Interviewer: A tryptophan in a loop marks this site on the target, a CBS domain-containing protein from Pseudomonadota.

The target is: MHRINEIMSRDVVHVAPSDSIRHAAELMARFDVGALPVCRDIRLIGMITDRDIAVRAVSAGKTPDTKVHEVASGPIEWCFDDDQIDDVQTFMADAQLRRMPVVDHDKRLVGMLSIGDLATRTDGPSRDEVANTLESVSQPRRS

The starting minibinder is: MSWEEEFEREFEEFVEEVLEVIELYKSGQISEISFRFYMNNAIRFFRYWLADFLKDVAREELEEVLR

A model of the two together, with the target as the first chain:
Amino acid sequence: MHRINEIMSRDVVHVAPSDSIRHAAELMARFDVGALPVCRDIRLIGMITDRDIAVRAVSAGKTPDTKVHEVASGPIEWCFDDDQIDDVQTFMADAQLRRMPVVDHDKRLVGMLSIGDLATRTDGPSRDEVANTLESVSQPRRS
Amino acid sequence: MSWEEEFEREFEEFVEEVLEVIELYKSGQISEISFRFYMNNAIRFFRYWLADFLKDVAREELEEVLR
Repeated sequence: MHRINEIMSRDVVHVAPSDSIRHAAELMARFDVGALPVCRDIRLIGMITDRDIAVRAVSAGKTPDTKVHEVASGPIEWCFDDDQIDDVQTFMADAQLRRMPVVDHDKRLVGMLSIGDLATRTDGPSRDEVANTLESVSQPRRS
Repeated sequence: MSWEEEFEREFEEFVEEVLEVIELYKSGQISEISFRFYMNNAIRFFRYWLADFLKDVAREELEEVLR
């Protein structure tokens, strides 16, 4: 049995709703990510993406001092740290998500899950087996 | 904050999330798979919160009765 807390990344960068979109963009650049969780007192309340900034702020003439809460989007794609990996993988594939915030039962942000985490961190002893399965399913058909 | 006010706030948040998910599904913006996942998230979070909340309220009331 494999749960999300066994493979998730625990080093989570997040922003507050009152932070500027300049600050969010700087963090995205610094950590090479396209999306950041938005938290109030560590409780997950939303997500902000580089697309949100471009489409909802820059295109509307908003300044870099614009607050995250004015730009962030919902509903939030998130999972519990005790969800089963297979269930979350199915959802991420269906929703075409590359990253997802992970929360505890109090909806506090405890981690971040990526497609890379699913591919490389799904096991200790059976890592090669899972990687071969994912590679097999994900490969385009040879012409 | 009274326990009633706390409950009303959490319940309103839960209802708002559920209604938003339903609207997204009805408008074709999310698939049935995503709808079930979002709905399960919202329901599970509220159930976890409610269980702990009611346990705390009941413990407090029992302790007052037994004093």

How do they meet?

Designer: The binder's second helix lies across that tryptophan, target W78, and reaches target F91 and D94 on a nearby helix. All structures and binding changes here are computed, with no measurement to confirm them.

Interviewer: Binder S34 touches target F91 and hydrogen-bonds to D94. Sort S34N into a bin: stronger, weaker or no change.

Designer: Weaker, by prediction. Asparagine keeps both contacts, so they don't explain the decline.

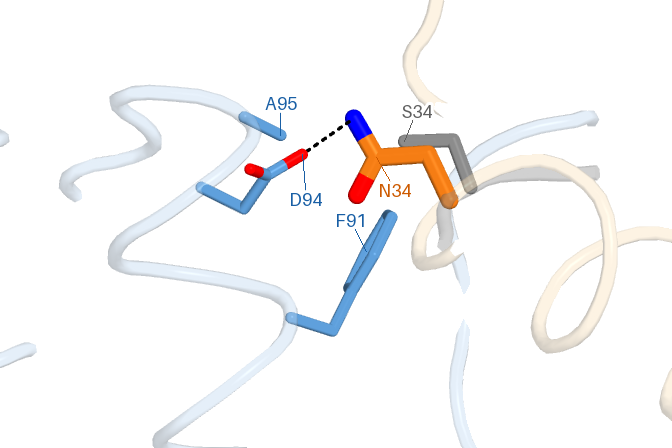
S34N beside target F91 and D94, with the old side chain gray, the new one orange and target residues blue. In every panel, a dashed line is a polar contact in that particular model; the description keeps to bonds found in a majority of the models.

Interviewer: Binder F45 rests against target R43, H105, D106 and K107. Suppose F45Y were introduced?

Designer: Probably little change. Tyrosine hydrogen-bonds to R43 but leaves H105, which bonds to binder Y48 instead. The starting design remains the incumbent.

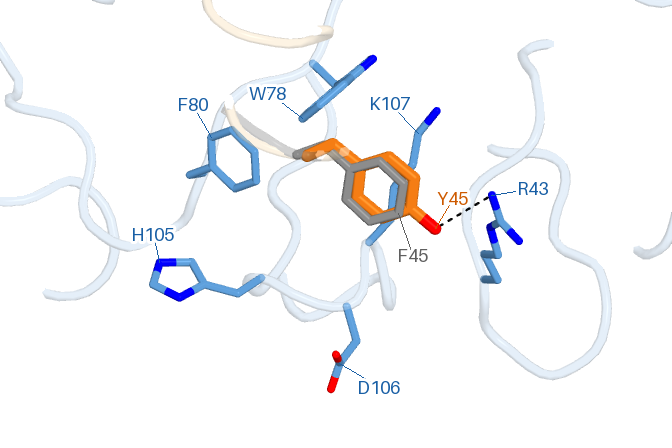
F45Y with target R43, H105, D106 and K107.

Interviewer: I'm tempted to drop a mutant combining S31T, F45Y, D52S and E63W. Binder S31 hydrogen-bonds to target D94, D52 sits near target D106, and E63 has no lasting contact. Would I miss a better binder?

Designer: Yes, it is predicted to bind better and becomes the incumbent. T31 adds packing against D94, S52 removes a like-charge pairing, and W63 stays clear of the target. F45Y alone changes little, but no single mutation can take the credit.

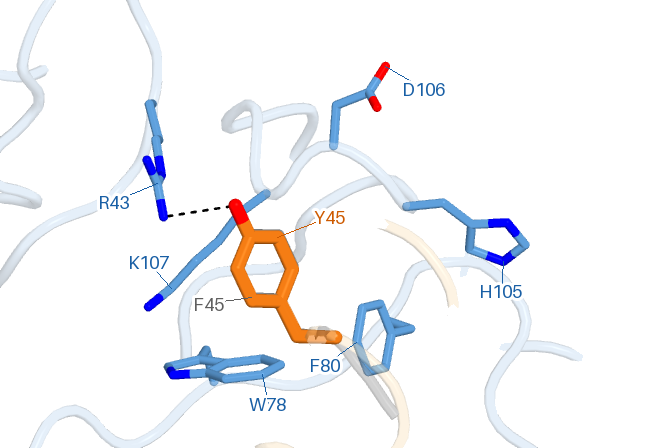
F45Y in the combined mutant, with target R43, D106 and K107.

Interviewer: Binder R44 lies on target F80 and forms salt bridges with D82 and D83. Which bin for R44H?

Designer: Much weaker in the model, with no reliable placement on the target. Histidine is short and mostly neutral, probably a poor partner for two aspartates.

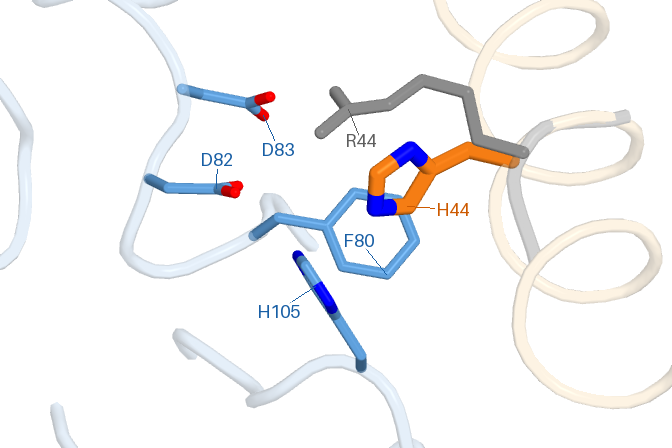
R44H overlaid on the incumbent's pose, near target F80, D82 and D83.

Interviewer: Binder N41 touches target W78 and hydrogen-bonds to its backbone. What would N41F do?

Designer: Binding would likely fall sharply, and the docking becomes uncertain. Phenylalanine cannot donate that hydrogen bond, which may be why.

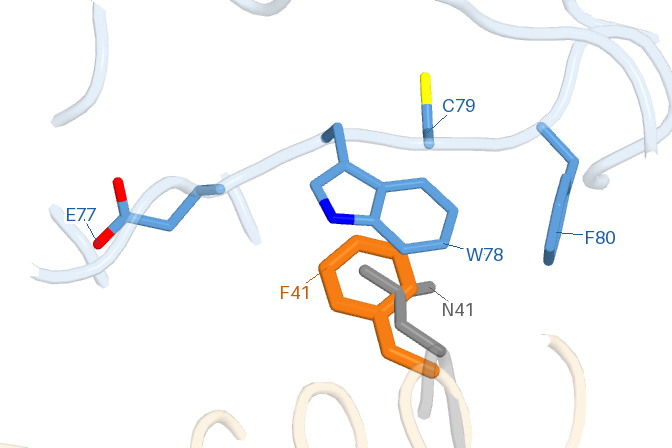
N41F beside target E77, W78 and F80.

Interviewer: Binder F37 nestles against target C79, V88 and F91. Would skipping F37M cost me a better binder?

Designer: No, predicted binding declines. Methionine loses V88, and binder T31 lets go of target D94, although binder Y38 gains target P75 and I76. A flexible chain may fill this hydrophobic patch less well than a ring.

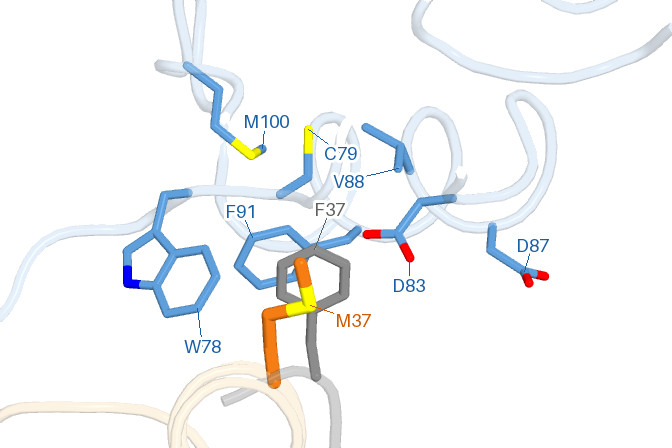
F37M with target C79, V88 and F91.

Interviewer: Take E17R, L24K, F37L and N41L together. Binder E17 grazes target W78, L24 touches target P75, and F37 and N41 sit as before. Which bin?

Designer: Far weaker, by prediction, with no convincing arrangement. Losing the ring at 37 and the hydrogen bond at 41 could both hurt, but the mutations can't be separated.

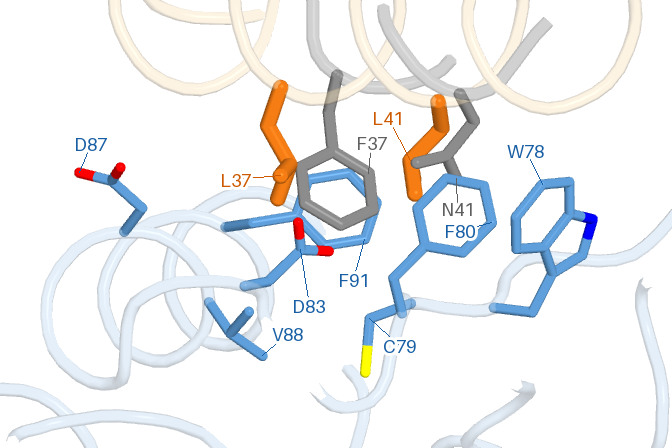
F37L and N41L near target W78, C79 and F91.

Interviewer: Binder Y45 hydrogen-bonds to target R43 and leans on D106 and K107. Suppose we introduce Y45K?

Designer: It would probably weaken greatly, and its placement is doubtful. Lysine brings positive charge near target R43 and K107, so repulsion is plausible.

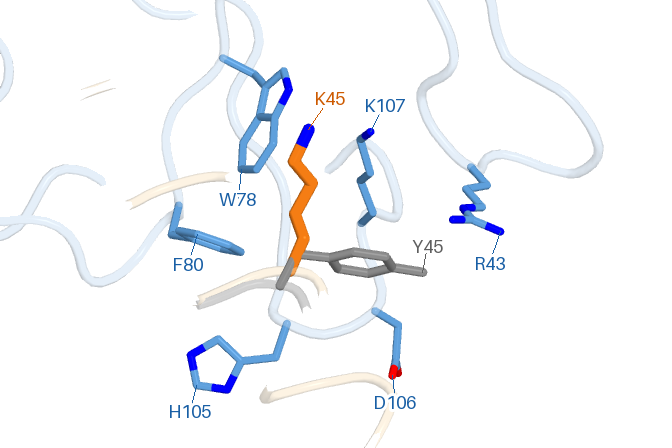
Y45K overlaid on the incumbent's pose, near target R43, D106 and K107.

Interviewer: N41D with R44Q changes the binder residues holding target W78, D82 and D83. Can I leave it out?

Designer: Yes, computed binding drops steeply, without a dependable pose. Aspartate cannot donate to a backbone carbonyl and glutamine cannot form salt bridges; either might be responsible.

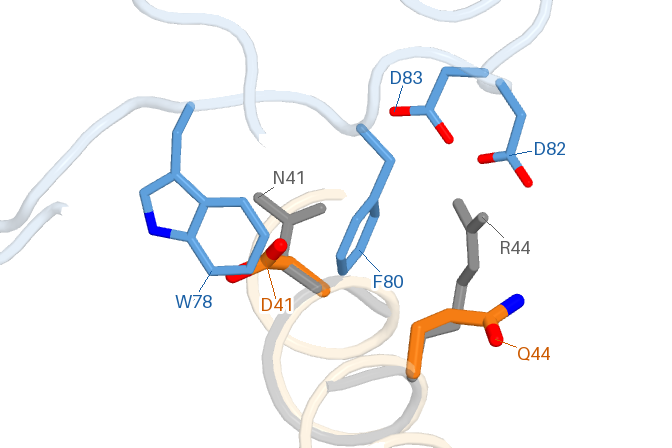
N41D and R44Q overlaid on the incumbent's pose, near target W78, D82 and D83.

Interviewer: Sort N41R, again replacing the binder asparagine bonded to target W78's backbone.

Designer: Stronger, by prediction, and the new incumbent. Arginine keeps the W78 contacts and also bonds to target I76's backbone. Its length and multiple donors probably let it span the loop.

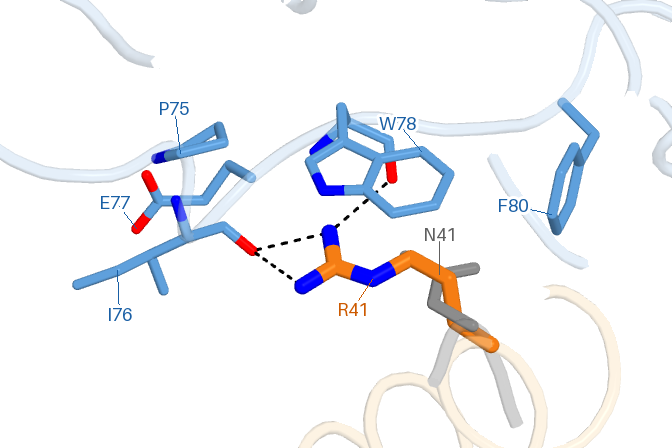
N41R with target I76, E77 and W78.

Interviewer: Binder S34 still meets target F91 and D94. What happens with S34Q?

Designer: Binding would likely improve, so it carries forward. Glutamine keeps both contacts and reaches target A95. Asparagine offers the same amide and fares worse, suggesting that the extra length matters.

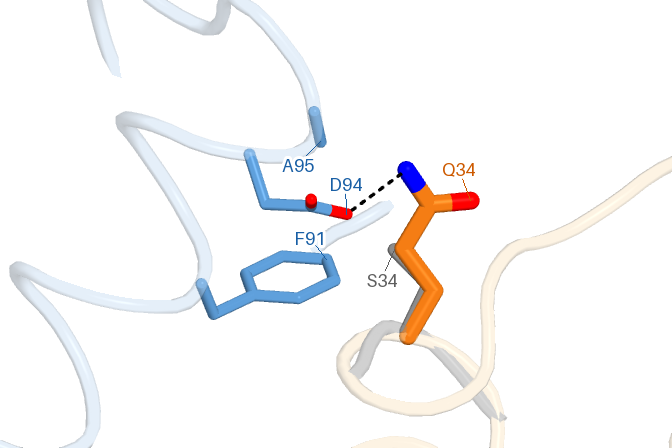
Target F91, D94 and A95 around S34Q.

Interviewer: Binder E8, on the first helix, has no lasting target contact. Would dropping E8R mean missing a better binder?

Designer: No, it is expected to bind about the same. Arginine finds no partner either, and the incumbent stays.

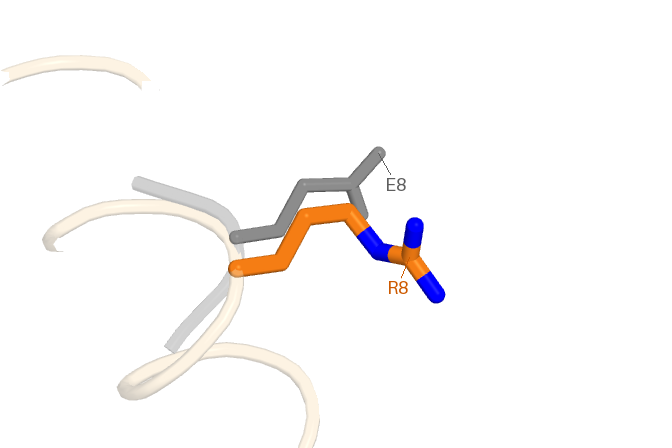
E8R, with no target residue close enough to draw.

Interviewer: Now bin Y38L, R41I, R44Y and Y48P together. Binder Y38 bonds to target E77, R41 to the loop backbone, R44 to the aspartate pair, and Y48 to target H105.

Designer: Far weaker in the prediction, with no trustworthy pose. Several polar links are removed at once, and proline may disrupt the helix.

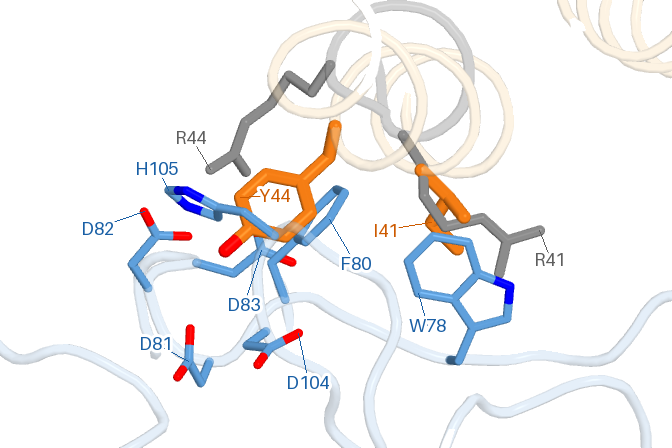
R41I and R44Y overlaid on the incumbent's pose, near target W78, D82 and D83.

Interviewer: Binder Y48 lies against target F80 and H105, hydrogen-bonding to the latter. Suppose it becomes glutamine, Y48Q?

Designer: Binding would probably weaken a great deal. Glutamine keeps H105 but loses F80, and binder Y38 loses its bond to target E77. The ring's packing on F80 seems more valuable than the H105 bond.

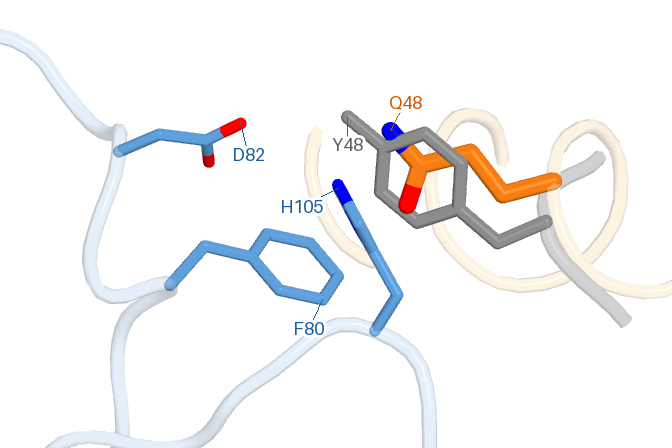
Y48Q with target F80, D82 and H105.

Interviewer: I might drop F37Y with R41N. Binder F37 touches target C79 and F91, while R41 bonds to the backbone of target I76 and W78. Would I miss an improvement?

Designer: No, modelled binding declines. Y37 bonds to W78's backbone but leaves C79, N41 loses I76, and binder T31 releases target D94. Undoing the helpful arginine probably contributes; the tyrosine's own effect is unclear.

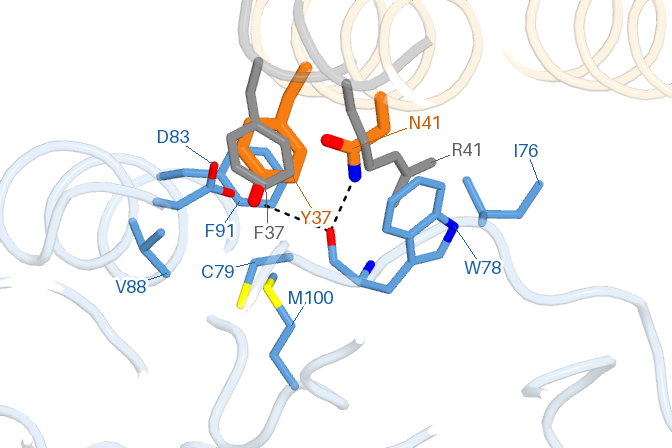
F37Y and R41N with target I76, W78, C79 and F91.

Interviewer: Binder I33 touches target T90 and D94, and Q34 meets F91, D94 and A95. Where does I33Y with Q34Y belong?

Designer: Among the much weaker predictions, with the docking unresolved. Two large rings may crowd the target helix.

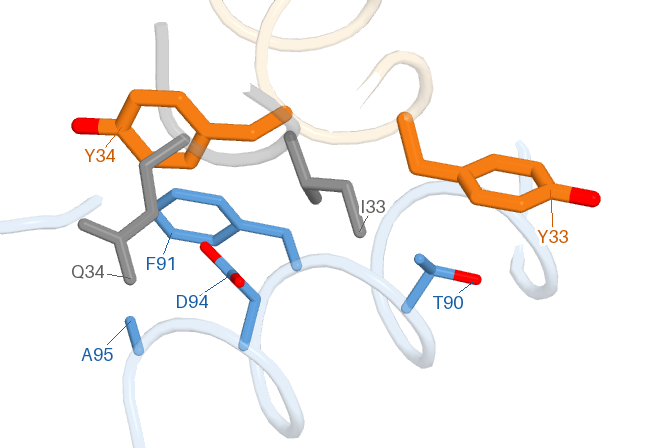
I33Y and Q34Y beside target T90, F91, D94 and A95.

Interviewer: Suppose I33L, R41A, R44V and Y48V arrive together, replacing the binder's contacts with target T90, W78, the aspartate pair and F80?

Designer: Expect a large loss and no settled pose. Alanine and valine presumably cannot replace the hydrogen bonds, charge and ring they displace.

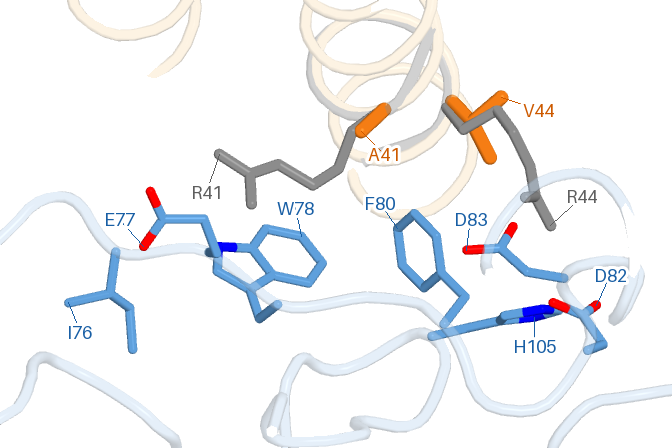
R41A and R44V overlaid on the incumbent's pose, near target W78, D82 and D83.

Interviewer: I'm tempted to drop R44K with Y45T. Binder R44 bridges target D82 and D83, while Y45 bonds to target R43 and touches W78, F80 and K107. Would I miss a better binder?

Designer: Yes, predicted binding improves, making this the incumbent. Lysine keeps both salt bridges, while threonine only brushes W78 and F80. Binder F37 gains target M100, R41 gains F80, and Y48 bonds to D82 instead of H105, though Q34 leaves A95. The helix may settle differently, but neither mutation is isolated.

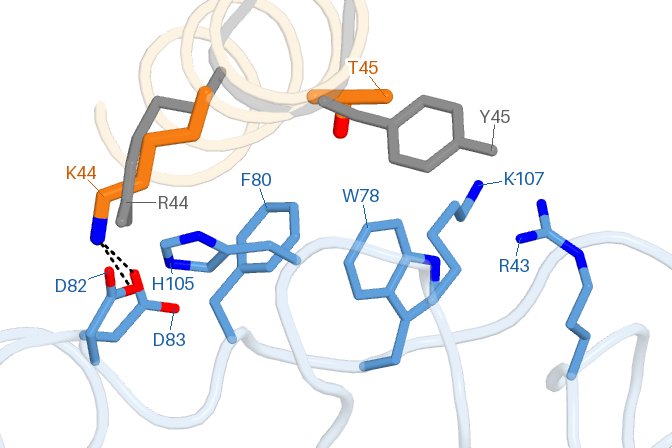
R44K and Y45T with target W78, F80, D82 and D83.

Interviewer: Binder I33 touches target T90 and D94, and R41 holds the W78 loop. Which bin for I33N with R41P?

Designer: Far weaker, as computed, with no credible placement. Proline removes the backbone bonds and may kink the helix, while asparagine offers less hydrophobic surface.

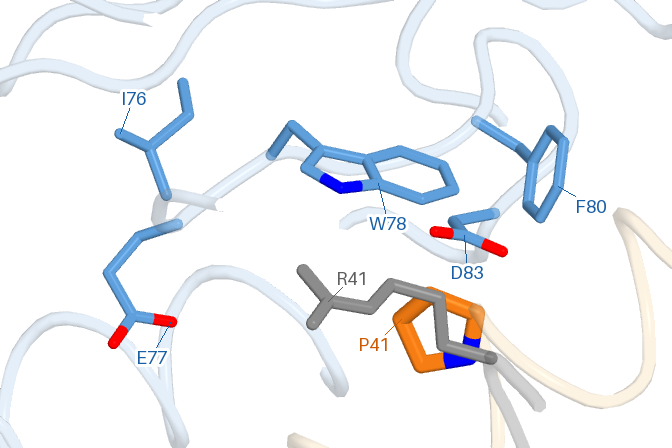
R41P overlaid on the incumbent's pose, near target I76, W78 and F80.

Interviewer: Which design comes out best overall?

Designer: The one carrying S31T, S34Q, N41R, R44K, F45T, D52S and E63W. It is predicted to bind far better than the start, with a confidently modelled interface.

Its sequence is: MSWEEEFEREFEEFVEEVLEVIELYKSGQITEIQFRFYMNRAIKTFRYWLASFLKDVAREELWEVLR

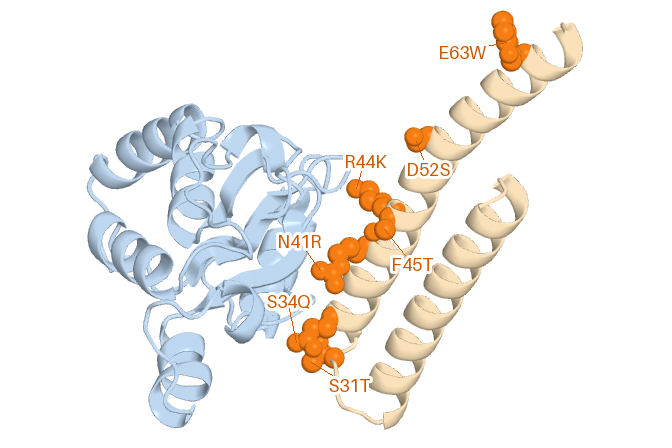
The final complex, with the target pale blue, the binder pale orange and changed side chains as orange spheres.

Interviewer: What does this target want from a binder?

Designer: The predictions favor a long hydrogen-bond donor, arginine, at binder 41 for the backbone of target I76 and W78, and a positive side chain at 44 for target D82 and D83. They favor rings on either side: phenylalanine at 37 against target C79 and F91, and tyrosine at 48 against target F80. Glutamine is preferred at 34, where it joins binder T31 and I33 around target D94. Binder Y38 supplies a bond to target E77, though it is never changed alone.

Position 45 can be small, but lysine there is disfavored. So are asparagine at 34, nonpolar residues at 41, losing the charge at 44 and giving up either flanking ring. Proline within the contact helix also looks risky, although it appears only alongside other mutations.